Side-chain mutations in a minibinder directed at a Hyphomicrobium HPt domain-containing protein

The target is an HPt domain-containing protein from an unclassified Hyphomicrobium, and the sequence used may be one domain of it. The site is a largely helical surface on which hydrophobic and small residues are bordered by charged ones.

Target sequence: MLDNPEMLQSEMTPRVAMPARQPAAIDHVHLRRYTMGDLQLEREVLDLFASELPRTLASLQSASTINDWKMAAHTLKGSARTVGAWRVAAAAVDAERISNAIEDPSGKQAVLVSCERAVREAVGYISALAAPQTPSR

Starting binder: DEDSLFIPQLFRALVKARRRLRRRGRGPSPEEIEEAYEELEEIYQQFKPDGSDEVEDIFDFFLSVIANA

Predicted structure:
Amino acid sequence: MLDNPEMLQSEMTPRVAMPARQPAAIDHVHLRRYTMGDLQLEREVLDLFASELPRTLASLQSASTINDWKMAAHTLKGSARTVGAWRVAAAAVDAERISNAIEDPSGKQAVLVSCERAVREAVGYISALAAPQTPSR
Amino acid sequence: DEDSLFIPQLFRALVKARRRLRRRGRGPSPEEIEEAYEELEEIYQQFKPDGSDEVEDIFDFFLSVIANA
Repeated sequence: MLDNPEMLQSEMTPRVAMPARQPAAIDHVHLRRYTMGDLQLEREVLDLFASELPRTLASLQSASTINDWKMAAHTLKGSARTVGAWRVAAAAVDAERISNAIEDPSGKQAVLVSCERAVREAVGYISALAAPQTPSR
Repeated sequence: DEDSLFIPQLFRALVKARRRLRRRGRGPSPEEIEEAYEELEEIYQQFKPDGSDEVEDIFDFFLSVIANA
């Protein structure tokens, strides 16, 4: 019945413990292994990545040859894997797989939307890390 | 595994190179860019004995960062 206490506890527990929380846009465990816990170095590397991402995305968006498209996608993938931006890396792998982007405008557009969304997420995440944490101010 | 023990040195070298390339508020000279590449090459030779994909990704990322400085 609708008011079963045992059902209520069971339903509350699974919903409260939902494990489907999105991972952070940057895998800090991965990056920390590379920087050996040097937080200043982590911040500077993330800053470089955040400034580089829009340029690499623009190169992908403006690519007029298959070679330029592949080079931009490869750069996006390598950069993302370096800092642990796995959703950016996944979108870049999808872009890299499209060897005939100029012959498939719909496929190209779908991949660009995915890359743009992942890049925006990563840049926004990194910006939020640098923001002041005192909301009462 | 052991390559990861030297990766902080590569990151530090690249961050330094990037800071030097923009610290004066003007674009970098060709000589400054070449110095950055030479520093990265020295570090790369220390790390690349096994040619791991992880090290290659890192090197390619930082080369791109220098090229766009």

The 69-residue binder meets the site with its first and third helices. In helix 1, binder Ile7, Pro8 and Phe11 gather around target Tyr34, and binder Arg12 pairs with target Asp38. In helix 3, binder Asp57 pairs with target Arg81, and binder Phe61 lies against target Leu48, Glu52, Ser79 and Thr82.

All structures and outcomes here are computed; no binder was made or assayed. Each trial mutates the template, meaning the best binder so far, and is compared with it.

Trial 1. Following F11Y+D57N+I58L, the binder is predicted to bind far less tightly. In helix 1, Tyr11 keeps most of the phenylalanine's packing and hydrogen-bonds to the backbone of target Thr82. In helix 3, neutral Asn57 cannot keep the salt bridge to target Arg81, and Leu58 loses the isoleucine's contact with target Tyr34. Either loss could contribute, but the mutations are not separated. The starting binder remains the template.

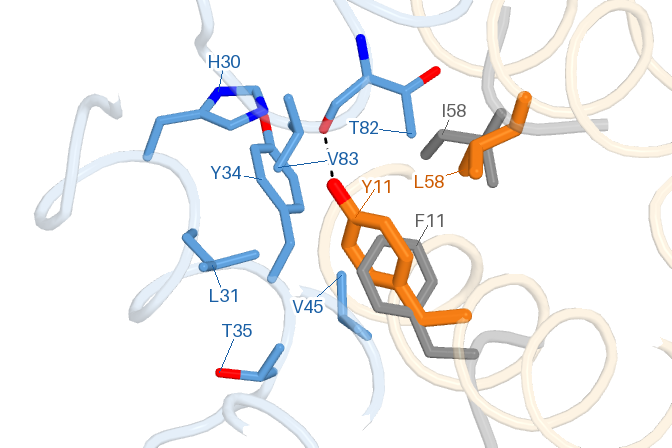
F11Y and I58L near target Tyr34, Val45 and Thr82, with old side chains in gray, new ones in orange and target residues in blue. These views use one predicted model apiece and draw its polar contacts as dashes; some don't hold up in repeat predictions, and the text doesn't count them.

Trial 2. Adding P8K+E54A+S64A should make binding about the same. Lys8, in helix 1, leaves target Tyr34 and Thr35 and forms a salt bridge with target Asp38. In helix 3, Ala54 still touches target Tyr34 but cannot hydrogen-bond to it, while Ala64 settles against target Thr75. Gains and losses may cancel, or each may be small. None of the mutations is kept.

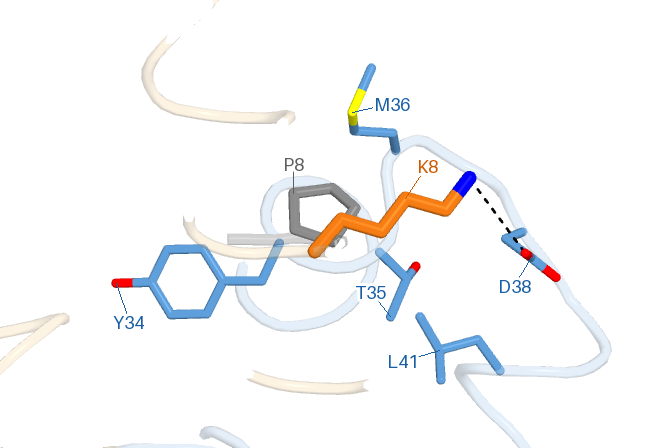
P8K beside target Tyr34, Met36 and Asp38.

Trial 3. F61V weakens predicted binding. The phenylalanine ring in helix 3 spans target Leu48, Glu52, Ser79 and Thr82, whereas valine contacts target Phe49, Gly78 and Ser79. The salt bridge from binder Asp57 to target Arg81 also disappears. A short, branched side chain probably cannot cover the same surface, even though it is hydrophobic, and Phe61 stays.

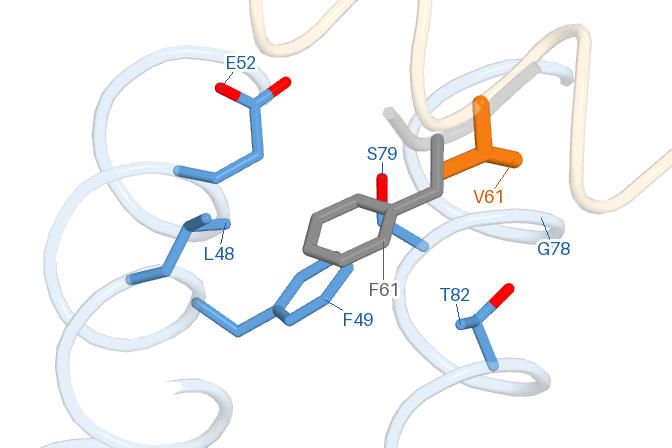
F61V among target Leu48, Phe49, Ser79 and Thr82.

Trial 4. The D57V substitution greatly reduces predicted affinity. Valine has no charge with which to pair with target Arg81 and lies instead against target His74 and Thr75. Target Tyr34 also loses its hydrogen bond to binder Glu54 and its packing with binder Ile58. This suggests that the aspartate, which is retained, helps to position helix 3.

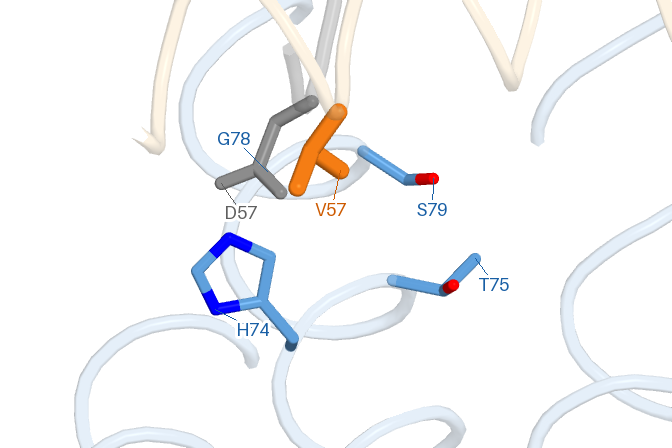
D57V near target His74 and Thr75, with the old binder superimposed on the new pose.

Trial 5. Following D53L+E54R+F62Y, all in helix 3, the binder is expected to bind far less tightly. Leu53 finds target Tyr34 and Thr82, but Arg54 gives up the hydrogen bond to that tyrosine and brings positive charge close to target Arg81. Binder Ile58 loses its packing, and position 62 has no lasting contact before or after. Charge repulsion and disturbed packing are both plausible causes. The template is unchanged.

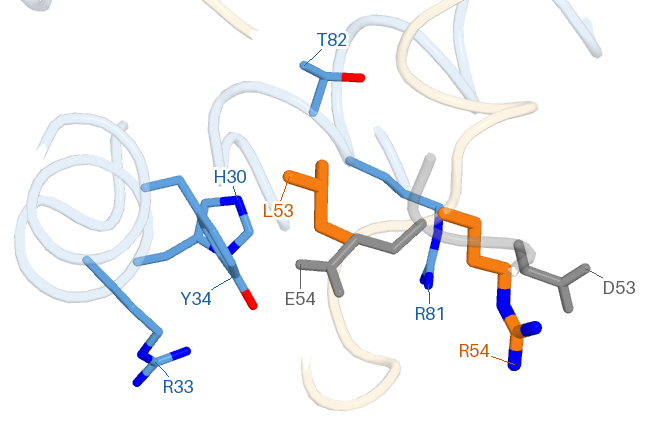
E54R and D53L with target Arg33, Tyr34, Arg81 and Thr82.

Trial 6. Adding R18V should make binding tighter. The arginine in helix 1 rests on target Leu48, which valine only grazes, and binder Ile58 gains a backbone hydrogen bond to target Thr82. The contacts do not readily explain the gain, although removing a long, charged side chain from beside a hydrophobic patch may help. The R18V binder becomes the template.

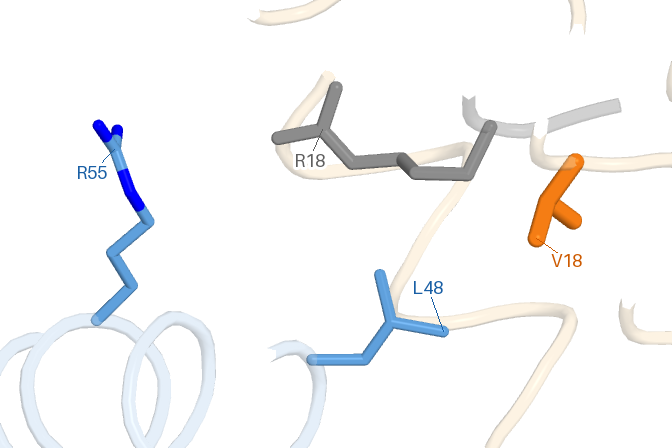
R18V with target Leu48 and Arg55.

Trial 7. P8Q+F11V+D57N weakens modelled binding. Gln8 keeps the proline's neighbours and adds target Thr35. Val11 touches target Tyr34 and Leu41 but no longer reaches target Leu31, Thr35, Val45 or Thr82, and Asn57 again forfeits the salt bridge to target Arg81. The missing ring and the missing charge are the likelier causes, and the set is discarded.

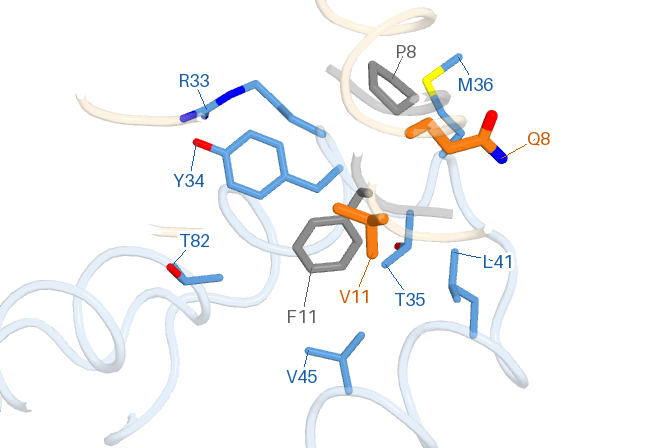
F11V and P8Q near target Tyr34, Met36, Leu41 and Val45.

Trial 8. The V15H+I58Y+N68Y substitutions reduce computed affinity. His15, in helix 1, adds a hydrogen bond to target Glu44. Tyr58 lies against target Tyr34 and Thr82, and Tyr68, at the end of helix 3, hydrogen-bonds to target Ser59. However, binder Phe11 loses target Leu31 and Thr35, and binder Glu54 loses its hydrogen bond to target Tyr34. The larger side chains may make their new contacts at the expense of existing ones, and they are not kept.

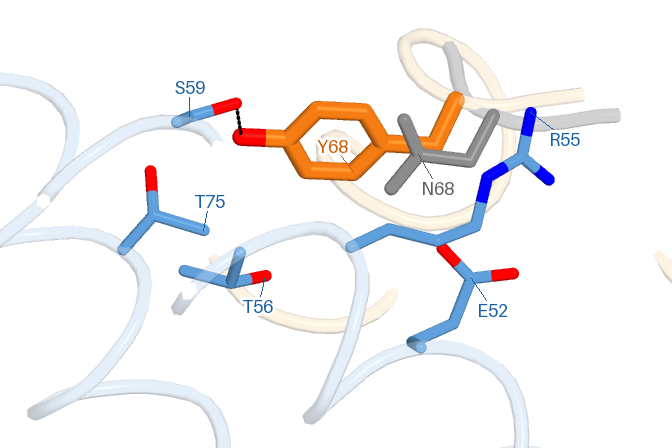
N68Y with target Glu52, Arg55, Thr56 and Ser59.

Trial 9. Following P8K alone, the binder is predicted to bind less tightly. Lysine trades the proline's packing on target Tyr34 for a hydrogen bond between backbones, and it touches target Asp38 without the salt bridge seen in trial 2. Binder Phe11 and Ile58 lose target Leu31 and Tyr34, respectively. The compact proline, which stays, may support the surrounding packing in this template.

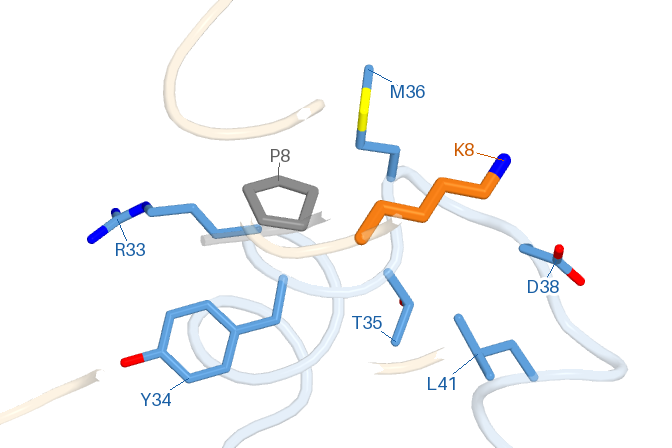
P8K with target Tyr34, Thr35, Met36 and Asp38.

Trial 10. Adding S4P+D53E+D60T should make binding tighter. Glu53, one methylene longer than aspartate, reaches target Arg81 and forms a salt bridge. Thr60 exchanges a hydrogen bond to target His74 for packing against target Thr75 and Gly78, while Pro4, in a loop, has no persistent contact. Binder Phe61 gains target Val83, and binder Ser64 hydrogen-bonds to target Glu52. Helix 3 appears better seated, though no single mutation can be credited. All three join R18V in the template.

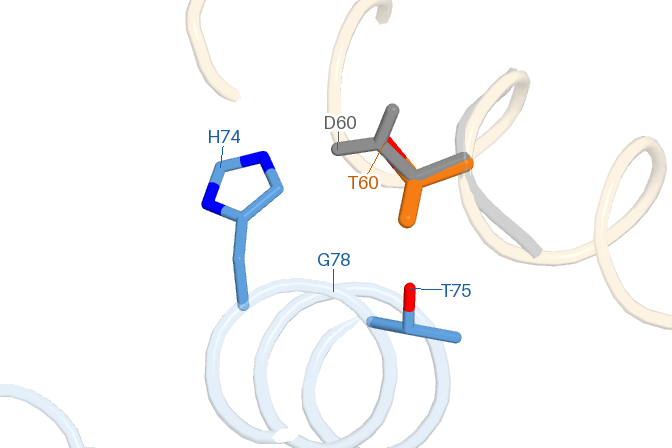
D60T beside target His74, Thr75 and Gly78.

Trial 11. P8K+V65L+N68S weakens predicted binding. Lys8 adds a contact with target Thr35, Leu65 adds one with target Glu52, and Ser68 hydrogen-bonds to that glutamate instead of target Arg55 and Thr56. Meanwhile binder Phe11 loses target Thr35 and binder Phe61 loses target Val83. As in trial 9, Lys8 accompanies reduced aromatic packing, but its share is unknown here. The template stands.

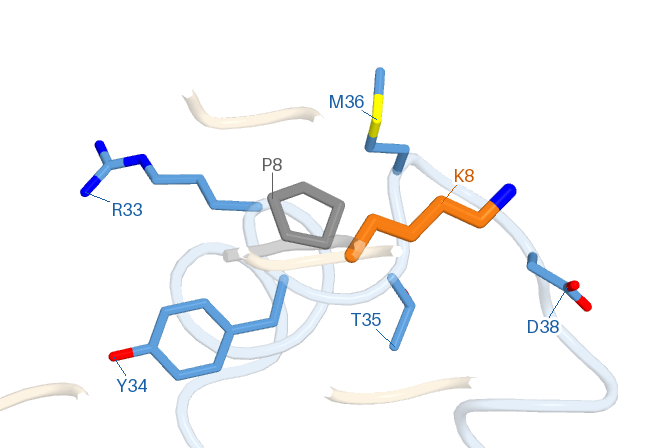
P8K near target Thr35 and Met36.

Trial 12. The I7L substitution is roughly neutral for predicted affinity. Both isomers lie against target Tyr34 from helix 1, and the lost contact between binder Leu5 and target Met36 has little apparent cost. Either aliphatic shape seems to suit the tyrosine ring, and Ile7 is retained.

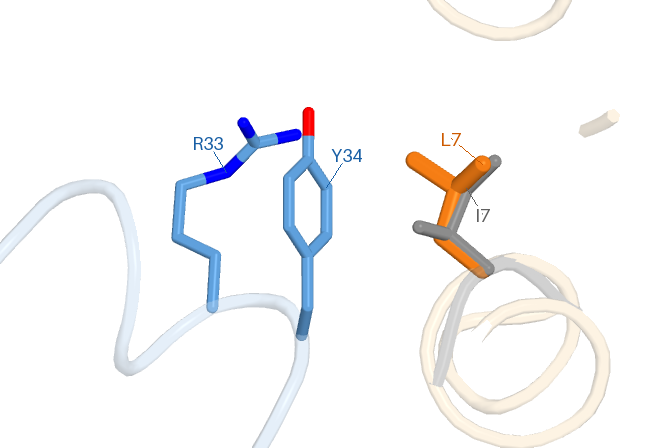
I7L beside target Arg33 and Tyr34.

Trial 13. Following R12K, the binder is expected to bind about as tightly as the template. Lysine keeps the positive charge in helix 1 but does not sustain the salt bridge to target Asp38. That pairing with a target loop seems to contribute little, perhaps because water competes for both charges. The mutation is not adopted.

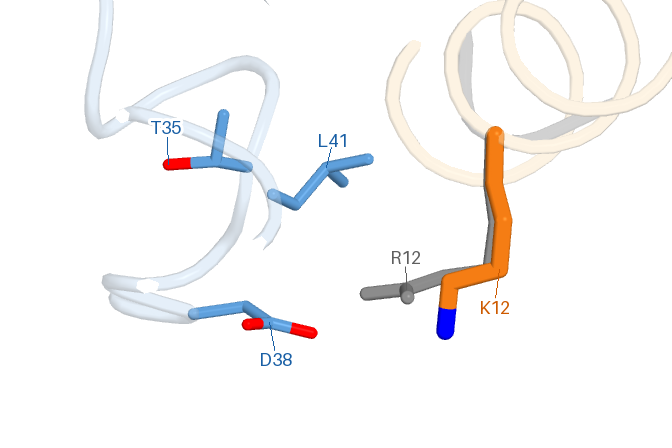
R12K with target Thr35, Asp38 and Leu41.

Trial 14. Adding S64A should make little difference to binding. Removing this helix 3 hydroxyl eliminates hydrogen bonds to target Glu52 and Ser79, although alanine still touches the glutamate. Those bonds may only just repay the cost of taking the hydroxyl out of water. The template keeps Ser64.

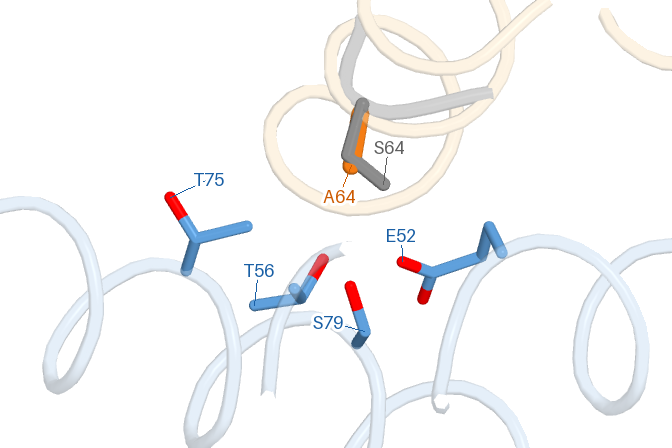
S64A near target Glu52 and Ser79.

Trial 15. N68K has essentially no effect on modelled binding. Lysine preserves the backbone hydrogen bond and packing with target Arg55, as well as a hydrogen bond to target Thr56. An interaction made partly through the backbone may explain the tolerance at this helix end. Asn68 remains.

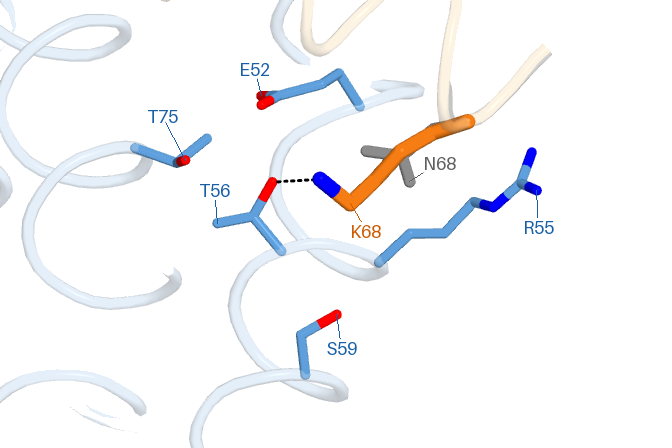
N68K beside target Arg55 and Thr56.

Trial 16. The F11Q+R19Q+E54L substitutions reduce predicted affinity. Gln11 hydrogen-bonds to the backbone of target Tyr34 and touches target Leu41, but lacks the ring's broad packing. Gln19, also in helix 1, loses a salt bridge to target Glu44. Leu54 loses one to target Arg33, along with the hydrogen bond to target Tyr34. The result fits a preference for Phe11, although the lost charges may also matter. None is carried forward.

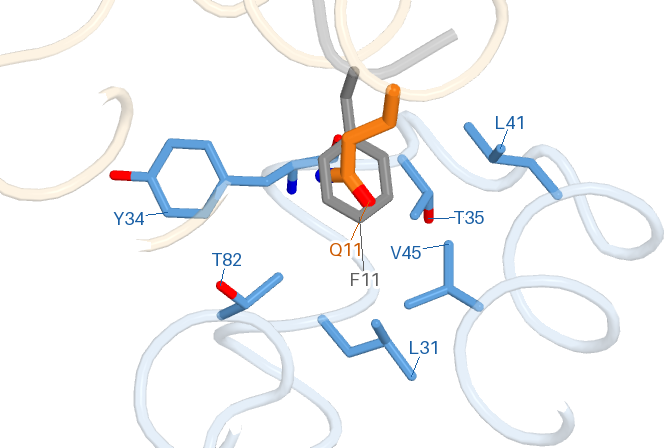
F11Q among target Leu31, Tyr34, Leu41 and Val45.

Trial 17. Following F61K, the binder is predicted to bind far less tightly. Phenylalanine contacts target Leu48, Phe49, Ser79, Thr82 and Val83, whereas lysine touches only target Gly78. The binder shifts on the target, and its Glu53 parts from target Arg81. This largely nonpolar surface probably accommodates a charge even less well than the valine of trial 3. Phe61 is retained.

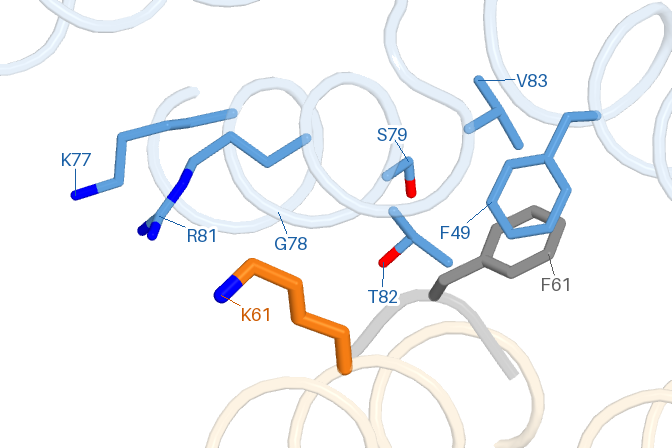
F61K with target Phe49, Gly78, Ser79, Thr82 and Val83.

Trial 18. Adding R12S+Y44F+N68S should leave binding about the same. Ser12 drops the salt bridge to target Asp38, and position 44, in helix 2, has no stable target contact in either form. Ser68 keeps the backbone hydrogen bond to target Arg55. This agrees with the tolerance seen in trials 13 and 15, and the template is unchanged.

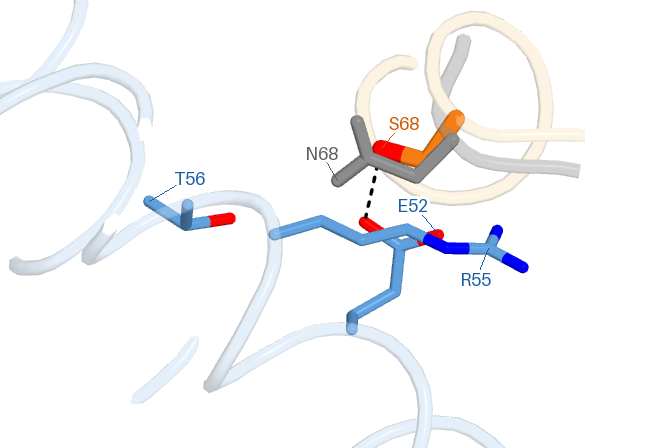
N68S with target Glu52, Arg55 and Thr56.

Trial 19. I58T weakens computed binding. Threonine keeps the backbone hydrogen bond to target Thr82 but loses the isoleucine's packing against target Tyr34. Both residues are beta-branched, so the loss probably reflects the smaller, more polar side chain at this point in helix 3. Ile58 stays.

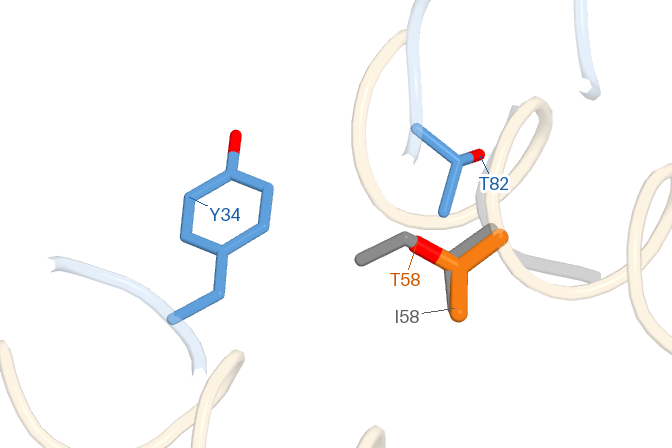
I58T with target Tyr34 and Thr82.

The best design overall is the template from trial 10, carrying S4P+R18V+D53E+D60T. It is predicted to bind far better than the starting binder, and its interface is modelled with confidence.

Final binder: DEDPLFIPQLFRALVKAVRRLRRRGRGPSPEEIEEAYEELEEIYQQFKPDGSEEVEDIFTFFLSVIANA

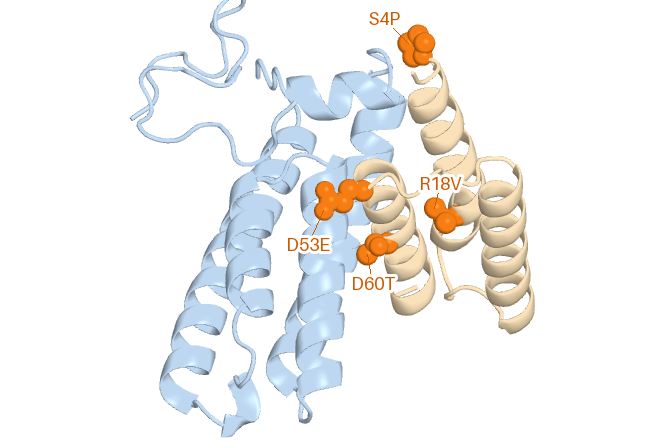
The final complex, with the target in pale blue, the binder in pale orange and side chains that differ from the start as orange spheres.

The predictions favor a hydrophobic centre built on binder Phe61, against target Leu48, Phe49 and Val83, and binder Ile58, against target Tyr34. They also favor binder Phe11 among target Leu31, Tyr34 and Val45, although it is only ever replaced alongside other mutations. Beside this centre, binder Asp57 supplies a carboxylate for target Arg81. Proline is preferred to lysine at binder position 8 and valine to arginine at 18, while Glu53 and Thr60 are favored as a set with Pro4. Binder positions 7, 12, 64 and 68 tolerate modest changes, even where a salt bridge or hydrogen bond is lost. The predictions argue against a small or charged residue at 61, a smaller polar one at 58 and loss of the acid at 57. Less certainly, they disfavor positive charge near target Arg81 and bulky additions that disturb the packing around target Tyr34.